The antibody's task here is to grip a patch of target surface that is mostly charged and partly made of loops. Acidic residues (Glu10, Asp13, Glu37, Glu42) lie among basic ones (Arg8, Arg45, Arg70), while Pro41 and Trp74 offer a little greasy surface. A binder therefore has to match charges of both signs, reach exposed backbone groups, and still find something to pack against. The target is an anti-sigma factor antagonist from Nocardioidaceae, possibly one domain of it.

Target sequence: MSLPHISRSEHGDTIVLRPVGEFDLSNLDLLRSTFLEAATPETSRIVIDLSGTTFVDSMAIGTMLGVARRANGWGGWVRLVGPRPNVRRVLHLTGLDKVFAMYDTVDQAVMHVQT

The binder is an antibody Fv. H: marks its heavy chain and L: its light chain, each numbered sequentially from its first residue; residues without a prefix belong to the target.

Starting design: VH: QVQLQQSDAELVKPGASVKISCKASGYTFTSYRMHWVKQKPEQGLEWIGYIYTDNGSTKYNEKFKGKATLTADKSSSTAYMQLNSLTSEDSAVYFCKMSGPGYWGQGTTLTVSS VL: DIVMTQSQKFMSTSLGNRVSVTCKASQNVEKYVAWFQQKPGQSPKTLIYSNNRRVSGVPDRFTGSGSGTDFTLTINNVQSEDLAEYFCQQLKGKVPTFGGGTKLEIK

Predicted complex (target, then binder):
């Protein structure tokens, strides 16, 4: 069983964060440090690629909201990519499916192309 | 290698308008914001605003709303700043700057003289 | 707007010395300060961002420090090519504002 991890890549002013695995209280410090460090005045466009994320709890959700608030303060945004059915349900139950634009691919999120 | 090549110095009369260009090369133009900065001797640097070169969204320092208009042309990888209703207070060097810890253009000197 | 104050407008030093350029913000700007170098007749060059992160290619004798409201650019082992004006900038506020600059002379 692989350990949860977060990969980061840069696409100009856009940061792509790809959390892989399960995220809950046991690894919240990793999530917070990686996500909040990504949101800066110079990198305020954030894509969170959830395609490898198998579980999130309410604390992980709160971290995503915190990143969005910081990014919006600098005129940026946070966009979500590829949440699996269980994560999508959590996003729906928490109302975040109405807060965040969601996309099938990272390229679509960067370009703001929706069907 | 990243380069931001700005248009030549301008000498203009009060009340005129000017459009300064900033042609980018050596990177993906649409992936970075373009900032504009004013520098007057003895008064230092002022941020004018930025443009998202992919979709044209802008943000302005309130001091420059109505004075400056930022645009971008993706097909030529060129950002523009238009300055309207020029006065002697607009005489300065104007820089474009790529976002992030990025590169600066060489500057365009604007002189507004009667 | 957040005011950035560089209280020393001029500094003079000798080759090999250590100098410190200071900058004070009128409000807490966390770590969101950048430092620029502008040599005579040239455009500014970014040296430091996010308080203490050097831009690629900037010599390690340039270091940034501080947090909140008090920030310092330190130049160790000053070289003749360091003759320039140095500016701080905060990026926390909605309007990124610059300090007034500090001119460094090399004797």
């Amino acid at each position: 069983m692989s350990l949860p991890h977060i990969s980061r890549s840069e696409h100009g002013d856009t940061i792509v964060l790809r959390p892989v695995g399960e995220f809950d209280l046991s690894n919240l410090d990793l999530l917070r440090s990686t996500f909040l460090e990504a949101a800066t005045p110079e990198t305020s466009r954030i894509v969170i690629d959830l395609s490898g994320t198998t579980f999130v709890d309410s604390m992980a959700i709160g971290t995503m909201l915190g990143v969005a608030r910081r990014a919006n303060g600098w005129g940026g945004w946070v966009r979500l990519v590829g949440p699996r059915p269980n994560v999508r349900r959590v996003l729906h139950l928490t109302g975040l499916d109405k807060v965040f634009a969601m996309y099938d691919t990272v390229d679509q999120a960067v370009m703001h192309v929706q069907t | 290698q990243v380069q931001l090549q700005q248009s030549d110095a301008e000498l203009v009369k009060p009340g005129a308008s000017v459009k300064i260009s900033c042609k980018a090369s050596g990177y993906t133009f649409t992936s970075y914001r373009m900032h504009w900065v004013k520098q007057k001797p003895e008064q230092g640097l002022e941020w004018i605003g930025y443009i998202y070169t992919d979709n044209g969204s802008t943000k302005y320092n309130e001091k420059f709303k109505g004075k400056a208009t930022l645009t971008a042309d993706k097909s030529s990888s060129t950002a523009y700043m238009q300055l309207n209703s020029l006065t002697s207070e607009d005489s300065a060097v104007y820089f474009c700057k790529m976002s992030g810890p990025g590169y600066w253009g060489q500057g365009t000197t604007l002189t507004v003289s009667s | 707007d957040i005011v950035m104050t560089q209280s020393q407008k001029f500094m003079s030093t000798s080759l090999g010395n250590r100098v410190s350029v200071t900058c004070k913000a009128s409000q807490n700007v966390e770590k969101y300060v950048a430092w620029f170098q502008q040599k005579p007749g040239q455009s500014p060059k970014t040296l430091i961002y996010s308080n203490n992160r050097r831009v690629s290619g900037v010599p390690d004798r340039f270091t940034g420090s501080g947090s909140g409201t008090d920030f310092t650019l330190t130049i160790n082992n000053v070289q003749s090519e360091d003759l320039a004006e140095y500016f701080c900038q905060q990026l926390k506020g909605k309007v990124p504002t610059f300090g007034g600059g500090t001119k460094l002379e090399i004797k």

In the starting model, H:Arg33 and H:Asp54 form salt bridges with Asp13 and Arg45, L:Lys31 pairs with Glu37, and L:Tyr32 and L:Leu91 supply much of the light chain's packing. Every structure and ranking below is a model's prediction, and none has been tested at the bench. Each step is compared with the incumbent, the best design so far.

Step 1 makes the mutation L:leucine 91 to histidine, in CDR-L3. The leucine packs against Pro41 and Glu42, and its backbone hydrogen-bonds to Trp74. The variant ranks worse, so the incumbent stays. The model finds no reliable placement for it; a likely reason is that histidine is more polar than leucine and suits the contact with Pro41 less well.

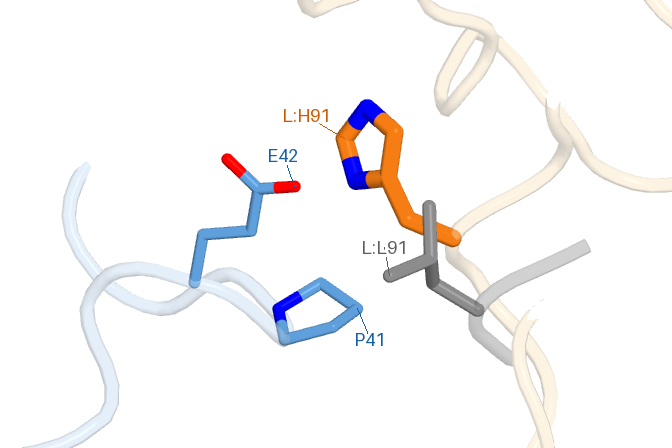
L:leucine 91 to histidine beside target residues Pro41 and Glu42, with the old side chain in gray, the new one in orange and the target in blue. These views use one predicted model apiece and draw its polar contacts as dashes; only those that persist from model to model count as bonds in the text.

Step 2 turns to CDR-L2 with L:arginine 53 to lysine. The arginine has no lasting contact with the target. The change ranks about level, and the incumbent is kept. Lysine makes no steady contact either, and it preserves the positive charge, so little seems to have changed.

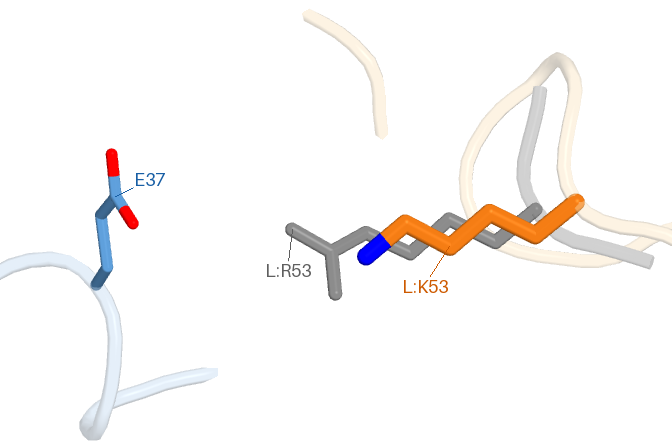
L:arginine 53 to lysine, with target residue Glu37 nearby.

Step 3 pairs two CDR-L1 mutations, L:glutamate 30 to asparagine and L:tyrosine 32 to glutamate. L:Glu30 only grazes Arg70, whereas L:Tyr32 packs on Thr40, Pro41 and Trp74 and hydrogen-bonds to Arg70. The pair is expected to be a weaker binder, and the incumbent stands. No dependable pose emerges. Losing the aromatic ring is a plausible cause, though the two mutations cannot be separated here.

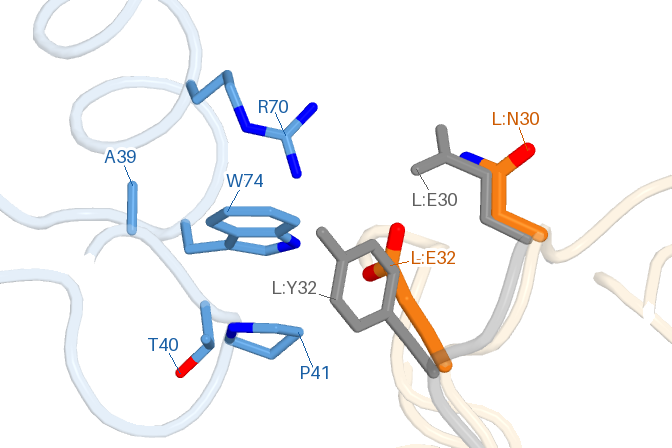
L:tyrosine 32 to glutamate and L:glutamate 30 to asparagine, laid onto the earlier design's pose near target residues Ala39, Thr40, Pro41, Arg70 and Trp74.

Step 4 combines H:proline 101 to lysine, in CDR-H3, with L:asparagine 51 to serine, in CDR-L2. Neither old residue holds a steady contact. The double mutant ranks better and becomes the incumbent. Neither new side chain settles on the target, and two hydrogen bonds elsewhere disappear: H:Tyr52 to the backbone of Gly75, and the backbone of L:Leu91 to Trp74. The contacts therefore do not explain the gain. An added positive charge facing an acidic surface may help, but the credit stays shared.

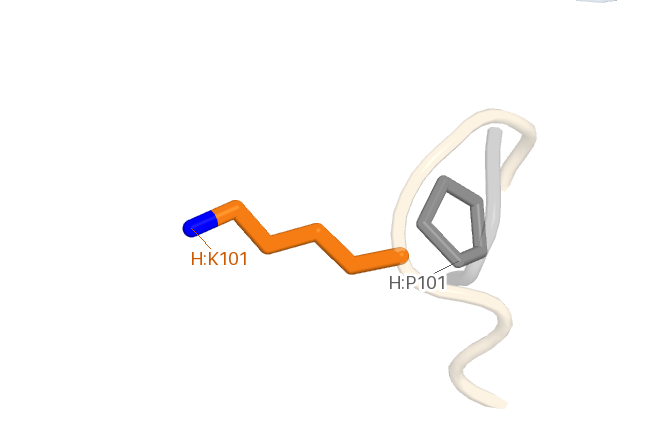
H:proline 101 to lysine, with no target residue close enough to be drawn.

Step 5 tests L:tyrosine 32 to valine on its own. The tyrosine still packs on Thr40, Pro41 and Trp74 and bonds to Arg70. This variant ranks far worse, and the incumbent remains. The model cannot place it with confidence. Valine is greasy but small, with neither an aromatic ring nor a hydroxyl, so it probably cannot replace what tyrosine does.

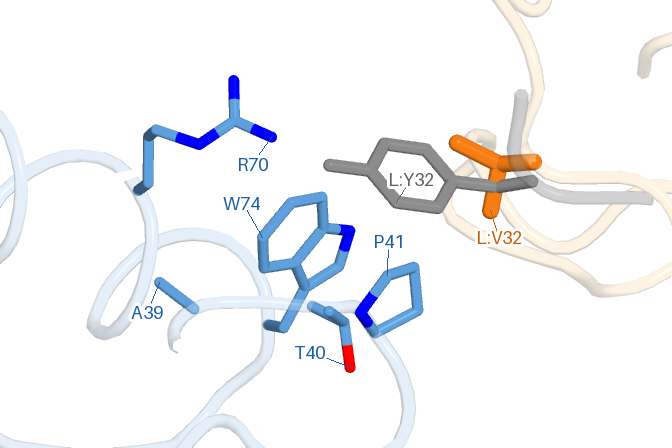
L:tyrosine 32 to valine, laid onto the earlier design's pose near target residues Ala39, Thr40, Pro41, Arg70 and Trp74.

Step 6 joins that same L:tyrosine 32 to valine with H:arginine 33 to phenylalanine in CDR-H1. H:Arg33 forms a salt bridge with Asp13, its side chain hydrogen-bonds to the backbone of Pro41 and Glu42, and its own backbone bonds to Asp13. The pair is expected to be a far weaker binder and is dropped. The pose is again uncertain. Since the valine alone already fares this badly, the step says little about phenylalanine.

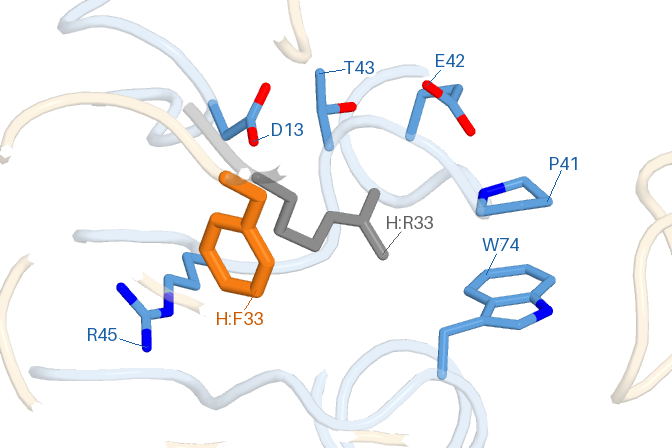
H:arginine 33 to phenylalanine, laid onto the earlier design's pose near target residues Asp13, Pro41, Glu42, Thr43, Arg45 and Trp74.

Step 7 moves to CDR-H2 with H:asparagine 55 to tyrosine. The asparagine makes only slight contact with Arg45, Val113 and Gln114. The result ranks far worse, leaving the incumbent in place. No trustworthy pose is found, and the faint contacts of the old residue do not account for so large a drop.

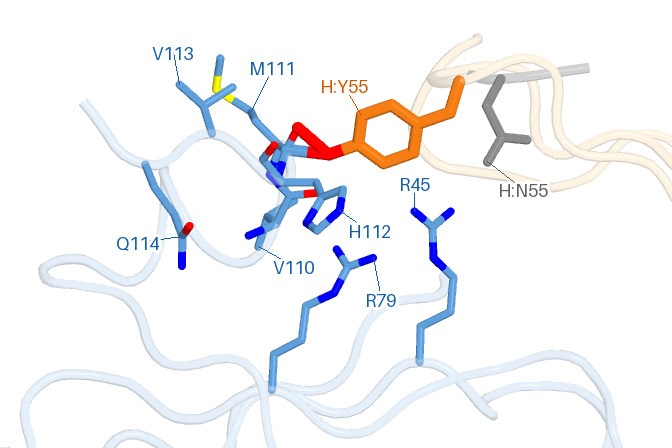
H:asparagine 55 to tyrosine near target residues Arg45, Arg79, Val110, Met111, His112, Val113 and Gln114.

Step 8 returns to CDR-L1 with L:glutamate 30 to tryptophan and L:tyrosine 32 to glutamine. In the incumbent, L:Glu30 forms a salt bridge with Arg70, and L:Tyr32 keeps its packing and its bond to the same arginine. Together the mutations rank far worse, and the incumbent holds. The placement is unreliable. Tryptophan carries no charge to pair with Arg70 and glutamine has no ring, so either loss could contribute.

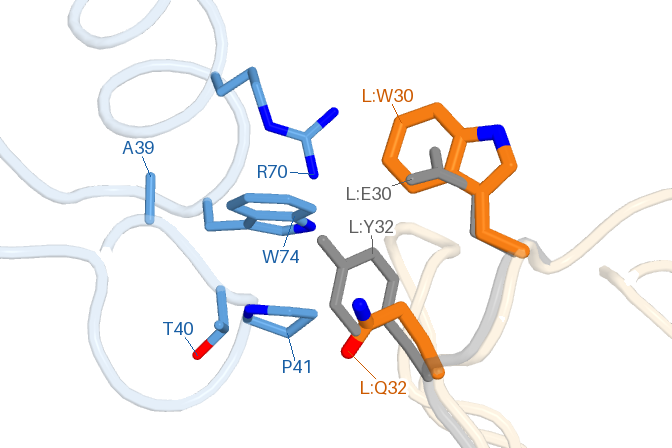
L:tyrosine 32 to glutamine and L:glutamate 30 to tryptophan, laid onto the earlier design's pose near target residues Ala39, Thr40, Pro41, Arg70 and Trp74.

Step 9 places two isoleucines in CDR-H2: H:tyrosine 50 to isoleucine and H:aspartate 54 to isoleucine. H:Tyr50 hydrogen-bonds to the backbone of Trp74, and H:Asp54 forms a salt bridge with Arg45. The double mutant is expected to be a far weaker binder, so it is set aside. No confident arrangement appears. The isoleucine side chain can neither hydrogen-bond nor carry charge, which fits the drop without dividing the blame.

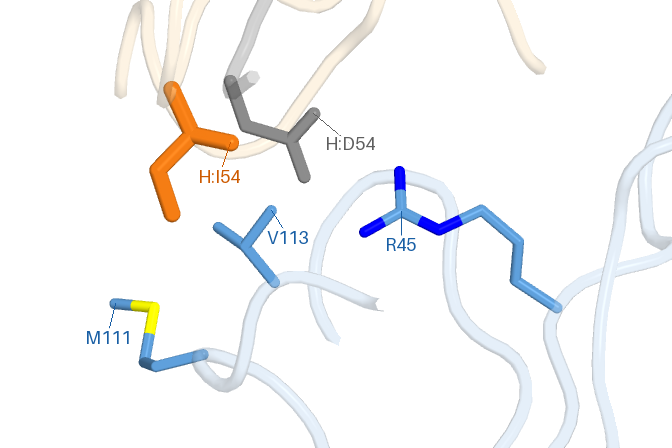
H:aspartate 54 to isoleucine near target residues Arg45, Met111 and Val113.

Step 10 makes H:asparagine 55 to proline, at the position that lightly touches Arg45, Val113 and Gln114. It too ranks far worse, and the incumbent stays. The model again offers no firm pose. Proline is not bulky like tyrosine, so size alone does not explain why this position resists change; the contacts leave the question open.

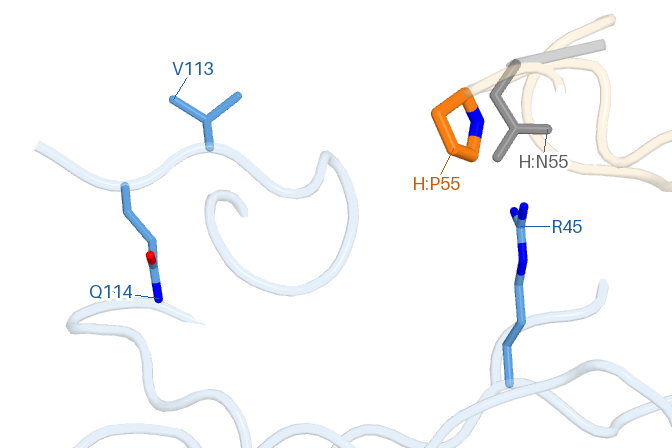
H:asparagine 55 to proline near target residues Arg45, Val113 and Gln114.

Step 11 alters CDR-H1 twice, with H:serine 31 to glycine and H:arginine 33 to isoleucine. H:Ser31 makes a backbone-to-backbone hydrogen bond with Asp13, while H:Arg33 holds Asp13 by charge and reaches the backbone of Pro41 and Glu42. The pair ranks far worse and is not carried forward. Its pose is poorly defined. Isoleucine cannot supply the positive charge, a likely factor, though the glycine may also matter.

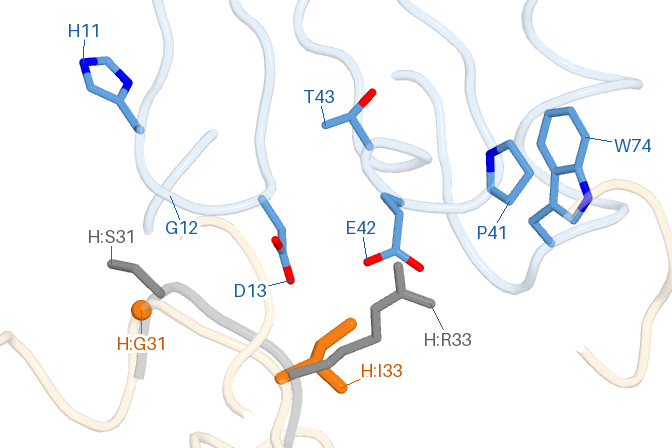
H:arginine 33 to isoleucine and H:serine 31 to glycine, laid onto the earlier design's pose near target residues His11, Gly12, Asp13, Pro41, Glu42, Thr43 and Trp74.

Step 12 brings together H:serine 99 to glutamate in CDR-H3 and L:lysine 92 to asparagine in CDR-L3. H:Ser99 hydrogen-bonds to Asp13, and the backbone of L:Lys92 bonds to Trp74. The outcome is a far weaker predicted binder, and the incumbent is unchanged. No pose can be trusted. Glutamate would set a negative charge near the negative Asp13, a probable penalty, but the light-chain mutation is not ruled out.

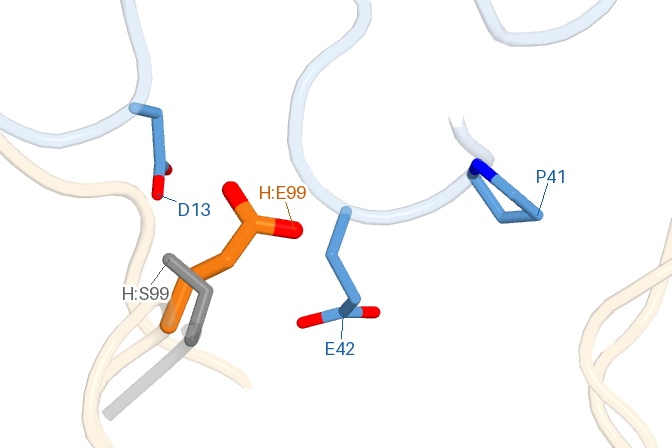
H:serine 99 to glutamate, laid onto the earlier design's pose near target residues Asp13, Pro41 and Glu42.

Step 13 is H:arginine 33 to lysine. The arginine bridges to Asp13 and hydrogen-bonds to the backbone of Pro41 and Glu42. The mutation ranks better and gives a new incumbent. Lysine keeps the backbone bond to Asp13 and the side-chain bond to the backbone of Pro41, but its salt bridge now goes to Glu42, which H:His35 also hydrogen-bonds. Positive charge still suits this acidic pocket, and lysine perhaps fits it a little better.

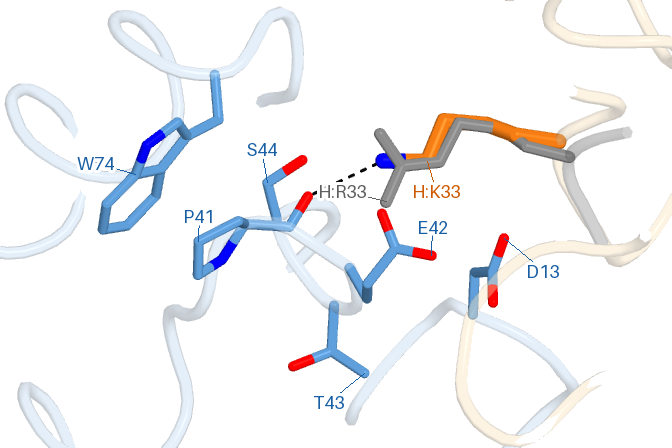
H:arginine 33 to lysine near target residues Asp13, Pro41, Glu42, Thr43, Ser44 and Trp74.

Step 14 couples H:histidine 35 to tyrosine, in CDR-H1, with H:asparagine 55 to tryptophan, in CDR-H2. H:His35 hydrogen-bonds to Glu42, and H:Asn55 just brushes Arg45. The pair ranks far worse, and the lysine 33 design remains the incumbent. The model settles on no clear pose. Losing the histidine's bond may hurt, but position 55 has already tolerated change poorly, so the cause is unresolved.

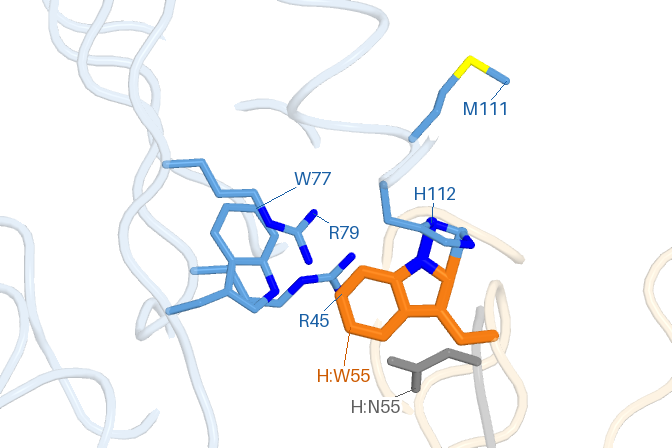
H:asparagine 55 to tryptophan near target residues Arg45, Trp77, Arg79, Met111 and His112.

Step 15 is H:glycine 100 to tyrosine, in CDR-H3. The glycine offers only a backbone hydrogen bond to Glu42. The variant is expected to be a stronger binder and takes over as the incumbent. The tyrosine keeps that backbone bond, hydrogen-bonds to Arg8 and Glu10, and packs on Glu10, Asp13, Glu42 and Thr43. Nearby, H:Lys33 shifts its salt bridge from Glu42 to Asp13 and H:Lys97 now pairs with Glu42, while H:His35 loses its bond. The likely benefit is a large, polar aromatic side chain where there was none.

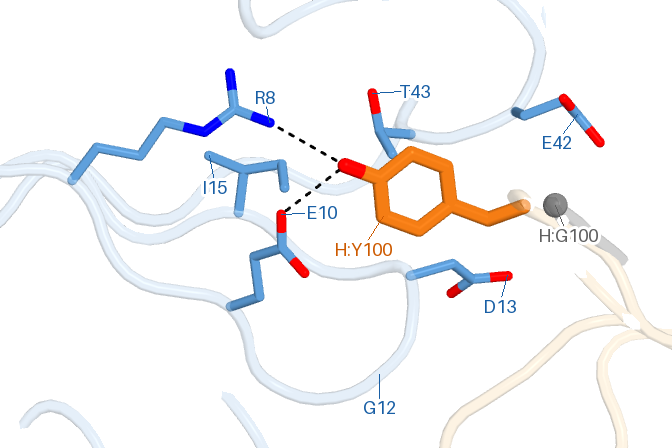
H:glycine 100 to tyrosine near target residues Arg8, Glu10, Gly12, Asp13, Ile15, Glu42 and Thr43.

Step 16 makes H:tyrosine 52 to arginine, in CDR-H2. The tyrosine hydrogen-bonds to Ser44 and the backbone of Gly75 and packs on Arg45 and Gly75. The change ranks about the same, so the incumbent is retained. Arginine keeps both hydrogen bonds and the packing on Arg45, but it puts like charges close together, and H:Tyr50 loses its bond to Trp74. Gains and costs seem to balance.

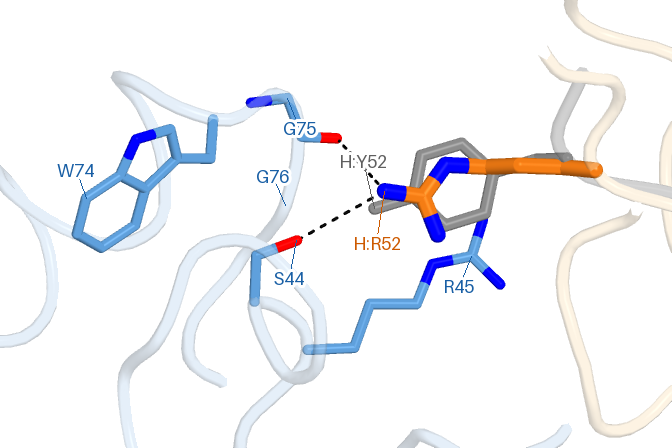
H:tyrosine 52 to arginine near target residues Ser44, Arg45, Trp74, Gly75 and Gly76.

Step 17 repeats H:tyrosine 52 to arginine and adds H:serine 99 to glycine. H:Tyr52 has the contacts just described, and H:Ser99 hydrogen-bonds to Asp13. This pair ranks far worse, and the incumbent stands. Glycine barely meets Asp13, arginine 52 loses both its hydrogen bonds, and the salt bridges of H:Lys33 and H:Lys97 vanish. Because arginine 52 alone is neutral, suspicion falls on the loss of the serine side chain, at least in this combination.

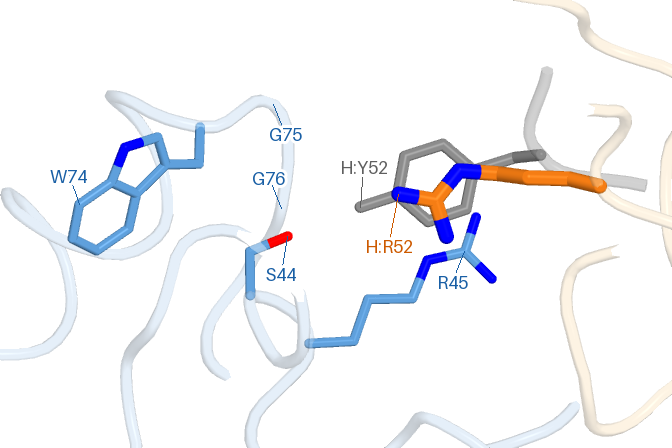
H:tyrosine 52 to arginine in the variant that also carries H:serine 99 to glycine, near target residues Ser44, Arg45, Trp74, Gly75 and Gly76.

The best design overall is the one from step 15. It carries H:Lys33, H:Tyr100, H:Lys101 and L:Ser51, and it ranks far better than the start, with a moderately confident predicted interface in which H:Lys101 now pairs with Glu10.

Final design: VH: QVQLQQSDAELVKPGASVKISCKASGYTFTSYKMHWVKQKPEQGLEWIGYIYTDNGSTKYNEKFKGKATLTADKSSSTAYMQLNSLTSEDSAVYFCKMSYKGYWGQGTTLTVSS VL: DIVMTQSQKFMSTSLGNRVSVTCKASQNVEKYVAWFQQKPGQSPKTLIYSSNRRVSGVPDRFTGSGSGTDFTLTINNVQSEDLAEYFCQQLKGKVPTFGGGTKLEIK

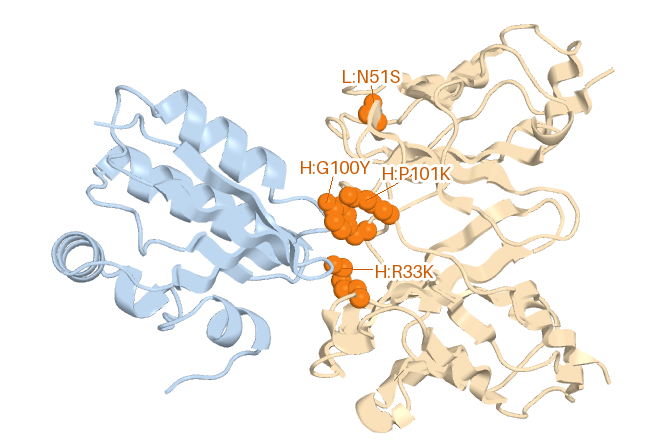
The whole final complex, with the target in pale blue, the binder in pale orange and the side chains that differ from the start as orange spheres.

For this target, the predictions favor positive charge facing the acidic cluster. H:33 wants a basic side chain, lysine ahead of arginine; the greasy replacements there fail, though always in company. H:97 and H:101 place lysines near Glu42 and Glu10, but the gain at 101 arrived together with L:Ser51. H:100 rewards a tyrosine that can pack and hydrogen-bond at once, and H:99 seems to want its small, polar serine, since both glutamate and glycine accompany large losses.

Toward the basic residues, H:Asp54 and L:Glu30 are worth keeping as partners for Arg45 and Arg70, although neither was tested alone. L:Tyr32 is the clearest light-chain anchor: valine alone costs a great deal, and glutamate and glutamine do no better in pairs, so an aromatic ring with a hydroxyl looks important. L:91 favors greasy leucine over histidine. H:52 accepts tyrosine or arginine, and L:53 accepts arginine or lysine. H:Asn55 is best left alone, even though its contacts do not say why. Above all, avoid trading a charged or hydrogen-bonding side chain for a merely greasy one, or setting negative charge against Asp13.